# Side-chain changes in a minibinder against Rpo11

The surface covered by the binder consisted of a long helix, a neighbouring shorter helix and adjoining strands of DNA-directed RNA polymerase subunit Rpo11 from Methanosarcinales. The binder was a 74-residue protein with three helices.

Target sequence: MEVRILSKTDTDLKLRIGGETHSLLNLLKNELLTNECVDVATYDIKHVTIGDPILFVRTADNHDPIEAVIEALENINNLCEEFKEAFNNSARDEIRTRGLL

Starting binder: SEEEEEEEEEEELLFYLFKKFAKKAKEIIAKLIKKLGKKGNKRAKKLIKKAFKFAIKVERSVKKLLRKLKRKLN

In silico complex, binder last:
Amino acid sequence: MEVRILSKTDTDLKLRIGGETHSLLNLLKNELLTNECVDVATYDIKHVTIGDPILFVRTADNHDPIEAVIEALENINNLCEEFKEAFNNSARDEIRTRGLL
Amino acid sequence: SEEEEEEEEEEELLFYLFKKFAKKAKEIIAKLIKKLGKKGNKRAKKLIKKAFKFAIKVERSVKKLLRKLKRKLN
């Protein structure tokens, strides 16, 4: 994964995120849009195989768009941990309910 | 092309399950395992396993991106 800041102002950010696909970018976009301090979150992938995704983020005044991206990624990481824990617990409960132990 | 279309449908379903799951994780997983285990056991178990692998893949990518972004802040 290669990450490059293409442009940044106090409120605007363009990131190139090499080696990632629509799946990660869509999750990141949706999570950013839940943040009240994020006015715009979009991404573009011109070539699915060759082109790198470009994420654009615009935040409200006095809010750093890079910090908004970091917060969104931390939230996604927490969702992944919750999913993995729920999956493991549900598998354990199914075994116990069926009396297989 | 049919293989591509099938992969796209699976990815959309996995994305939907992941999004929906993130809001009501425990209840949704328990319902899926219980319901799918009774009627569509083989396909259902395969789909749930794919969703779990998708979460691991996403977490790996997120952690890499976090590390690189935090370095650029420091």
């Amino acid at each position: 994964m290669e990450v490059r800041i293409l442009s940044k102002t106090d409120t605007d950010l363009k990131l190139r995120i090499g080696g990632e696909t629509h799946s990660l970018l869509n999750l990141l976009k949706n999570e950013l849009l839940t943040n009240e301090c994020v006015d715009v979150a979009t991404y573009d992938i011109k070539h699915v195989t060759i082109g790198d995704p470009i994420l654009f983020v615009r935040t409200a005044d006095n809010h750093d768009p890079i910090e908004a991206v970091i917060e969104a990624l931390e939230n996604i990481n927490n969702l992944c941990e919750e999913f993995k824990e729920a999956f493991n617990n549900s598998a354990r409960d199914e075994i116990r309910t069926r009396g297989l132990l | 092309s049919e293989e591509e279309e099938e992969e796209e449908e699976e990815e959309e379903l996995l994305f939907y399950l992941f999004k929906k799951f993130a809001k009501k994780a425990k209840e949704i997983i328990a319902k899926l395992i219980k319901k799918l285990g009774k009627k569509g056991n083989k396909r259902a178990k395969k789909l749930i396993k794919k969703a779990f692998k998708f979460a691991i893949k996403v977490e790996r990518s997120v952690k890499k991106l976090l590390r690189k972004l935090k370095r650029k802040l420091n």

All structures and outcomes reflect how a computational model saw the interface, and none was measured in a laboratory. Each variant was compared with the parent sequence, the best design up to that point. Changed residues belong to the binder, and their contact partners to the target.

## Along the long helix and strands

In F21M+I29L, the original phenylalanine lay against target F83, and the isoleucine against F83, A86 and F87. Predicted binding was essentially unchanged, and the parent was kept. Both replacements met the same partners, suggesting that this patch accepted several hydrophobic shapes.

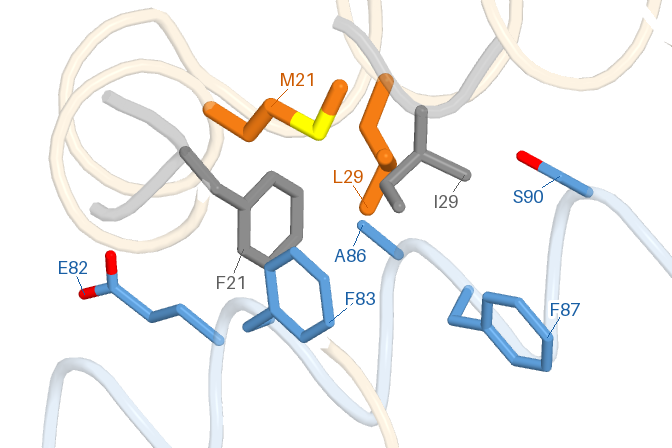
F21M+I29L near target F83, A86 and F87, with old side chains gray, new ones orange and target residues blue. Dashes in these pictures mark polar contacts in a single prediction; the text goes by what most predictions agree on, which may be fewer bonds.

A30Y+F52Y+K70R changed an alanine grazing target S90, a phenylalanine against F83, K84 and F87, and a lysine touching I70 and paired with E74. It was a better predicted binder and became the parent. Y30 rested on S90, Y52 kept the earlier ring's partners, and R70 retained the salt bridge. Fuller coverage of S90 may have helped, although no change was isolated.

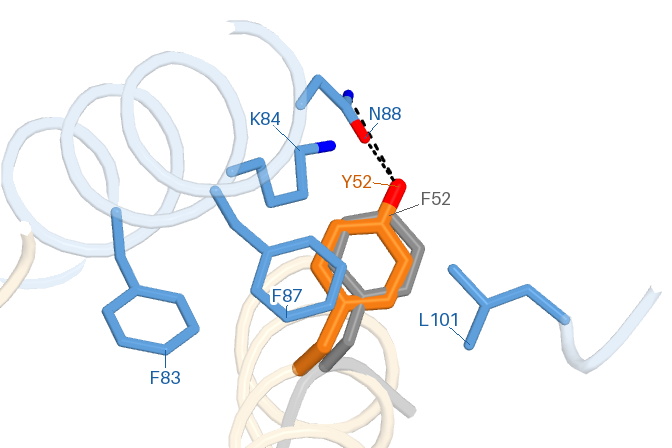
F52Y beside target F83, K84, F87 and N88.

A22L+I56Y+L69A altered residues lightly touching target L79 and K84, respectively, and a leucine seated against L15 and I70. The variant was predicted to impair binding and was discarded. It could not be placed reliably, so crowding by the larger residues and loss of the leucine's packing remained only possible explanations.

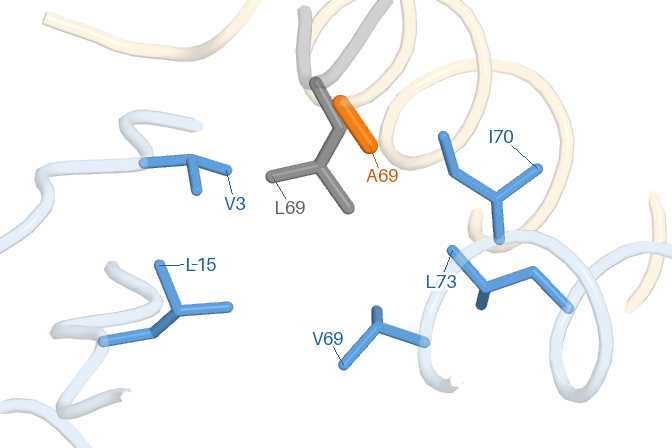
L69A near target V3, L15, V69 and I70.

Before I48W+S61I, the isoleucine contacted target F87 and the serine hydrogen-bonded to E20. Predicted binding stayed level, so neither change was retained. W48 reached F83 as well as F87, and I61 lay against E20 and L24. Added packing may have offset losing the hydrogen bond and binder F54's contact with L27.

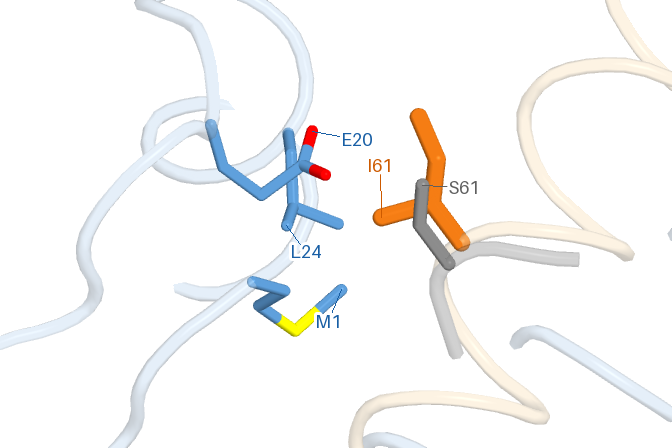
S61I beside target M1, E20 and L24.

E59Q changed a glutamate that touched target C80 and formed a salt bridge with K84, close to the like-charged E81. This single change was predicted to improve binding and was carried forward. Q59 stayed against C80 and hydrogen-bonded to N77, E81 and K84. The neutral amide probably relieved repulsion while serving as both donor and acceptor among mixed charges.

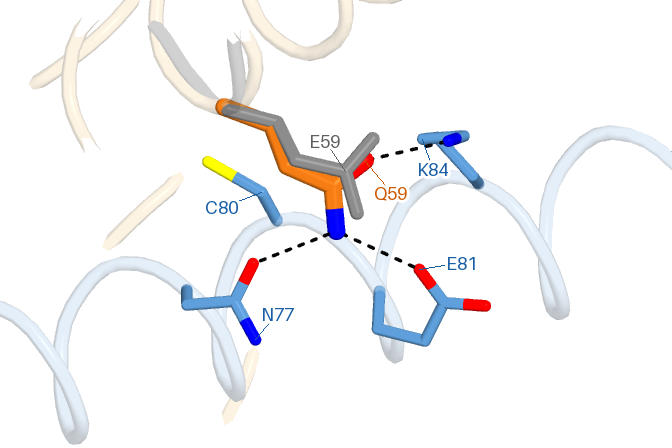
E59Q among target N77, C80, E81 and K84.

K26R+Q59E+R70A replaced a lysine skimming target A86 and N89, that hydrogen-bonding glutamine, and the arginine paired with E74. The result was a far poorer predicted binder and was dropped. R26 gained a salt bridge to E85, but E59 again faced E81 and A70 had no stable partner. Renewed repulsion and the lost E74 pairing probably outweighed the gains.

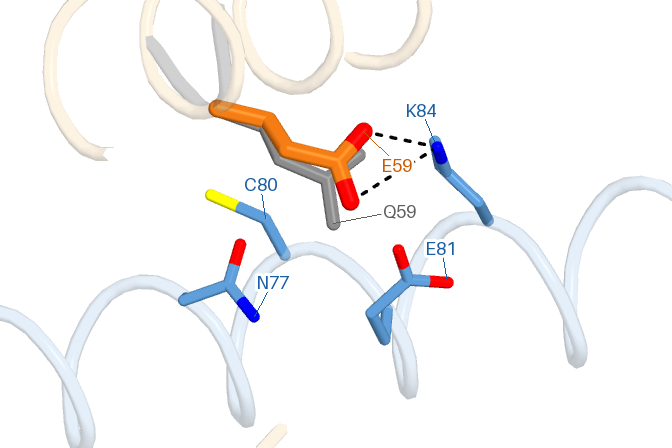
Q59E among target N77, C80, E81 and K84.

In V62L+K64L+L69F, the valine had contacted target L73, I76 and N77, the lysine M1, and the leucine L15 and I70. These changes were predicted to impair binding severely, and the parent stood. No dependable arrangement emerged to explain this, although larger side chains at 62 and 69 might have overfilled their sites.

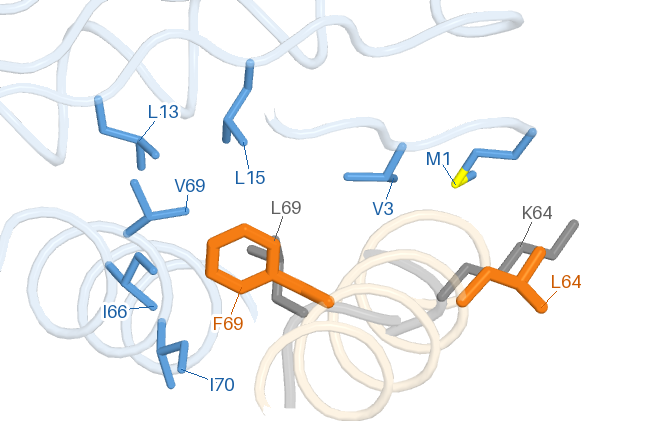
K64L and L69F near target M1, V3, L15 and I70.

## The F87 patch and the shorter helix

G37L+K49T+A51L changed a glycine with no consistent target contact, a lysine grazing F87 and an alanine against F83. This better predicted binder became the parent. L37 reached F87, S90 and A91, T49 remained peripheral, and L51 stayed on F83. Broader hydrophobic coverage was a plausible cause, though contacts along the binder's first helix also changed.

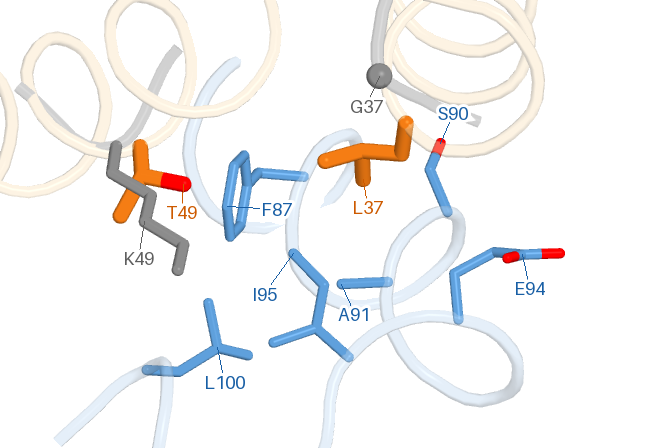
G37L and K49T near target F87, S90 and A91.

F18L replaced a ring spanning target L27, L79, C80 and F83. It made little difference to predicted binding and was not adopted. L18 retained only F83, but gains elsewhere, including a salt bridge from binder K19 to target E31, may have compensated.

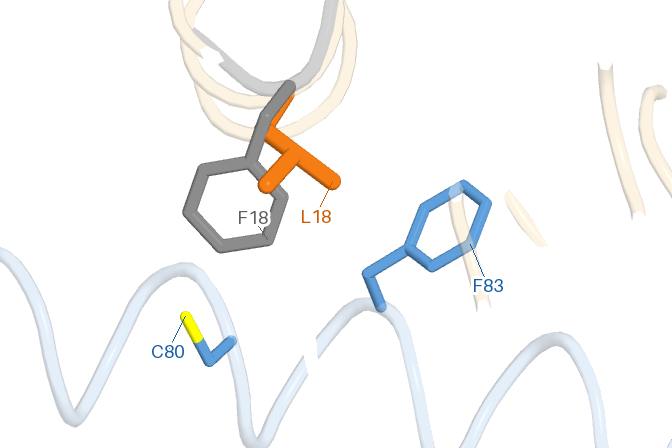
F18L near target C80 and F83, with the old binder superimposed on the new pose.

## The interface edges and the strand-side pocket

L37P+L73E replaced leucines touching target F87, S90 and A91 at one edge and I66 and I70 at the other. The variant was a much poorer predicted binder and was set aside. The binder shifted, and neither new residue held a contact. Proline may have disrupted the second helix, while glutamate was probably ill suited to a nonpolar patch.

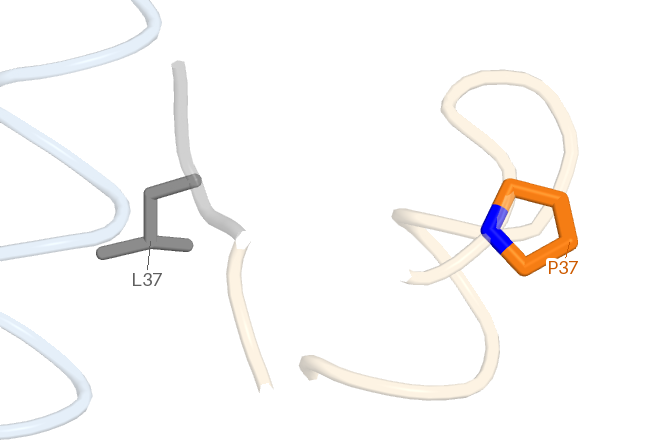
L37P with the old binder superimposed on the new pose and no target residue near enough to draw.

In K38Y+L69I, the lysine had touched target E94, and the leucine L15, V69 and I70. Predicted binding was comparable, leaving the parent in place. Y38 added a hydrogen bond to the E94 backbone while I69 kept only I70, so gain and loss may have cancelled.

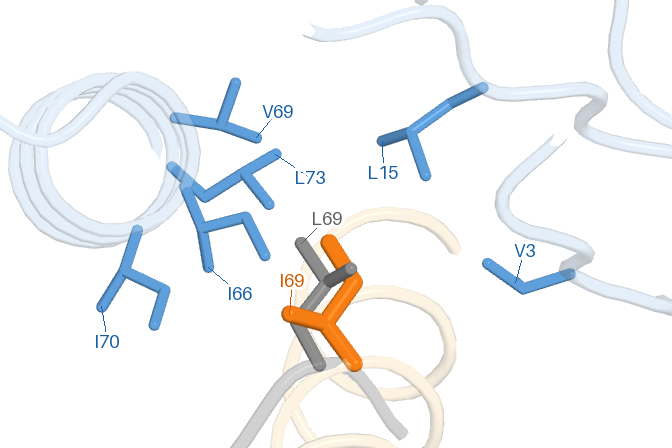
L69I near target L15, V69 and I70.

K64R+L73F changed a lysine against target M1 and a leucine against I66 and I70. The pair was predicted to be neutral for binding and was not kept. R64 added a salt bridge to E20, and F73 met I5, K8 and I66. Such edge contacts may have been too exposed to add much.

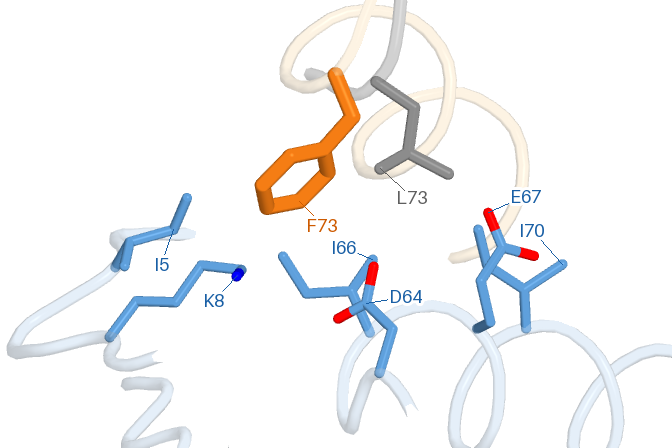
L73F beside target I5, K8 and I66.

A22R+I29L replaced an alanine on target L79 and an isoleucine by then only brushing F83 and A86. Predicted binding scarcely moved, and the parent remained. R22 paired with E31 while retaining L79, and L29 sat more firmly on F83 and A86. These contacts did not explain the lack of benefit.

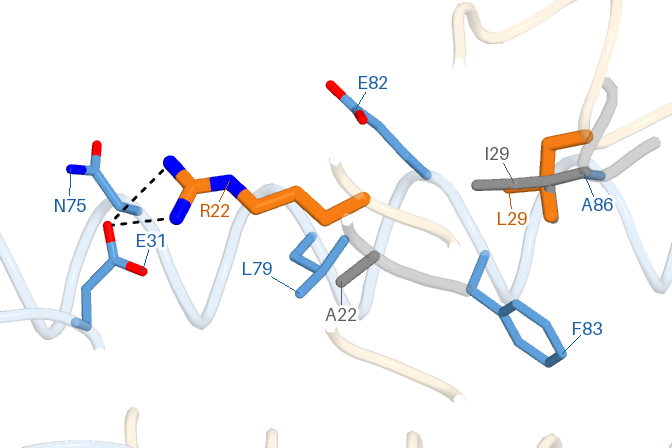
A22R+I29L near target E31, L79, F83 and A86.

E4Q+S61G+L65K changed a loop glutamate without a regular partner, the serine bonded to target E20, and a leucine nestled among M1, V3, I17 and L73. It was a far poorer predicted binder and was rejected. Its placement was uncertain. Putting a charge in a hydrophobic pocket was a likely cause, although glycine could also have loosened the helix.

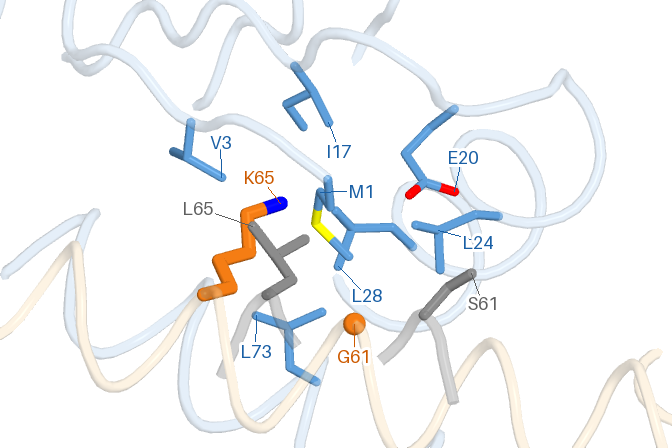
S61G and L65K near target M1, V3, I17, E20 and L73.

K34L+L65I changed a lysine in marginal contact with target S90 and the same pocket leucine. The combination was predicted to improve binding and was carried forward. L34 lay along S90, D93 and E94, while I65 preserved the pocket contacts. Extended packing on the long helix offered an explanation, but the two contributions were not separated.

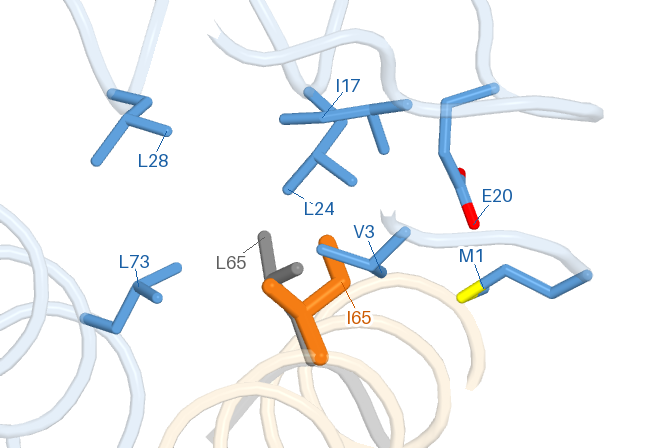
L65I among target M1, V3, I17 and L73.

In K38R+K68A, the first lysine had touched target T97, while the second had contacted V3 and hydrogen-bonded to the M1 backbone. The variant was a better predicted binder and replaced the parent. R38 added a hydrogen bond to T97, and A68 kept only V3. The new bond may have mattered more than the lost one, though neither change was tested alone.

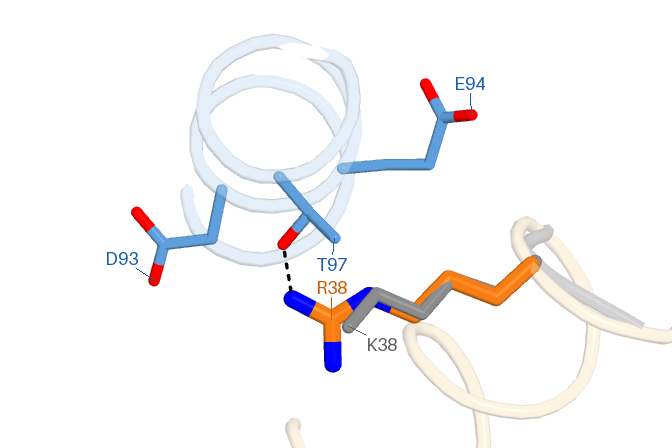
K38R near target D93, E94 and T97.

## Around target E20 and S23

S61K+K64R+L73F replaced the serine bonded to target E20, the lysine on M1 and the leucine on I66. Predicted binding was similar, and the parent was retained. K61 formed a salt bridge with E20 and touched M1 and L24, R64 stayed on M1, and F73 added I5 and K8. One polar link to E20 may simply have substituted for another.

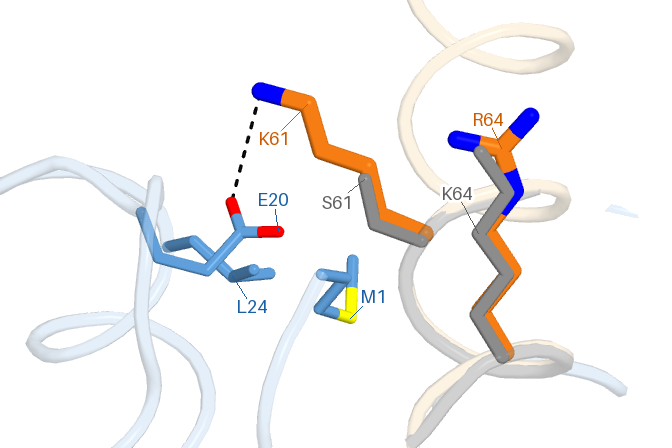
S61K and K64R beside target M1, E20 and L24.

E11I+S61K+K64R repeated the changes facing target E20 and M1 and replaced a glutamate hydrogen-bonded to S23. This poorer predicted binder was discarded. K61 again paired with E20 and R64 touched M1, but I11 had no lasting contact, and binder F18 lost L27 and C80. Comparison with the preceding variant pointed to the lost S23 bond, without strictly isolating it.

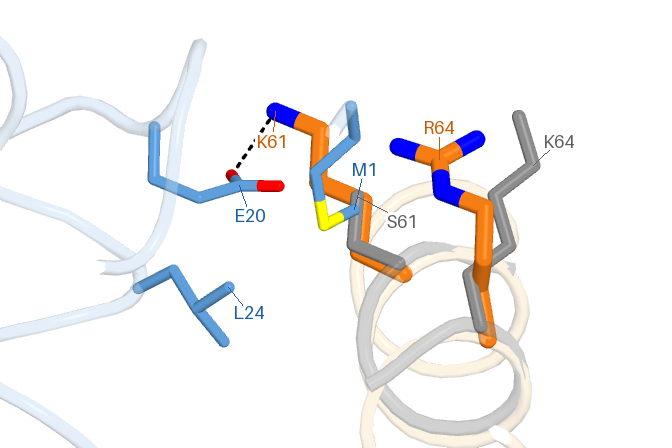
S61K and K64R in the E11I-containing variant, near target M1, E20 and L24.

## The whole interface

The best design was the K38R+K68A variant, which also inherited A30Y+F52Y+K70R, E59Q, G37L+K49T+A51L and K34L+L65I. It was a far better predicted binder than the starting sequence, with a confidently modelled interface.

Final binder: SEEEEEEEEEEELLFYLFKKFAKKAKEIIYKLILKLLRKGNKRAKKLITKLYKFAIKVQRSVKKILRALRRKLN

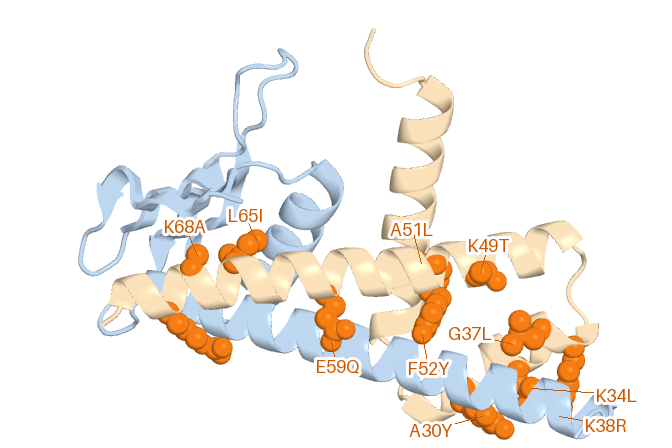
The final complex, with the target pale blue, the binder pale orange and side chains differing from the start as orange spheres.

The predictions favored hydrophobic packing at both ends of the site. Binder V62, I65, L66 and L69 covered the region around target V3, L15, I17, I70 and L73. Binder F21, I29, I33, I48, L51 and Y52 surrounded target F83 and F87, while the bulky Y30, L34 and L37 extended coverage around S90.

Among polar residues, the clearest preference was for a neutral amide at binder position 59, between target E81 and K84. Evidence from combined changes also favored a hydrogen-bonding residue at 11 for target S23, a positive charge at 70 for E74, and arginine at 38 for T97.

The predictions disfavored glutamate at binder position 59 and, less separably, charge at 65 or 73, proline at 37, glycine at 61, added bulk at 62, and alanine or phenylalanine at 69. Extra salt bridges to target E20 or E31 brought no evident predicted gain.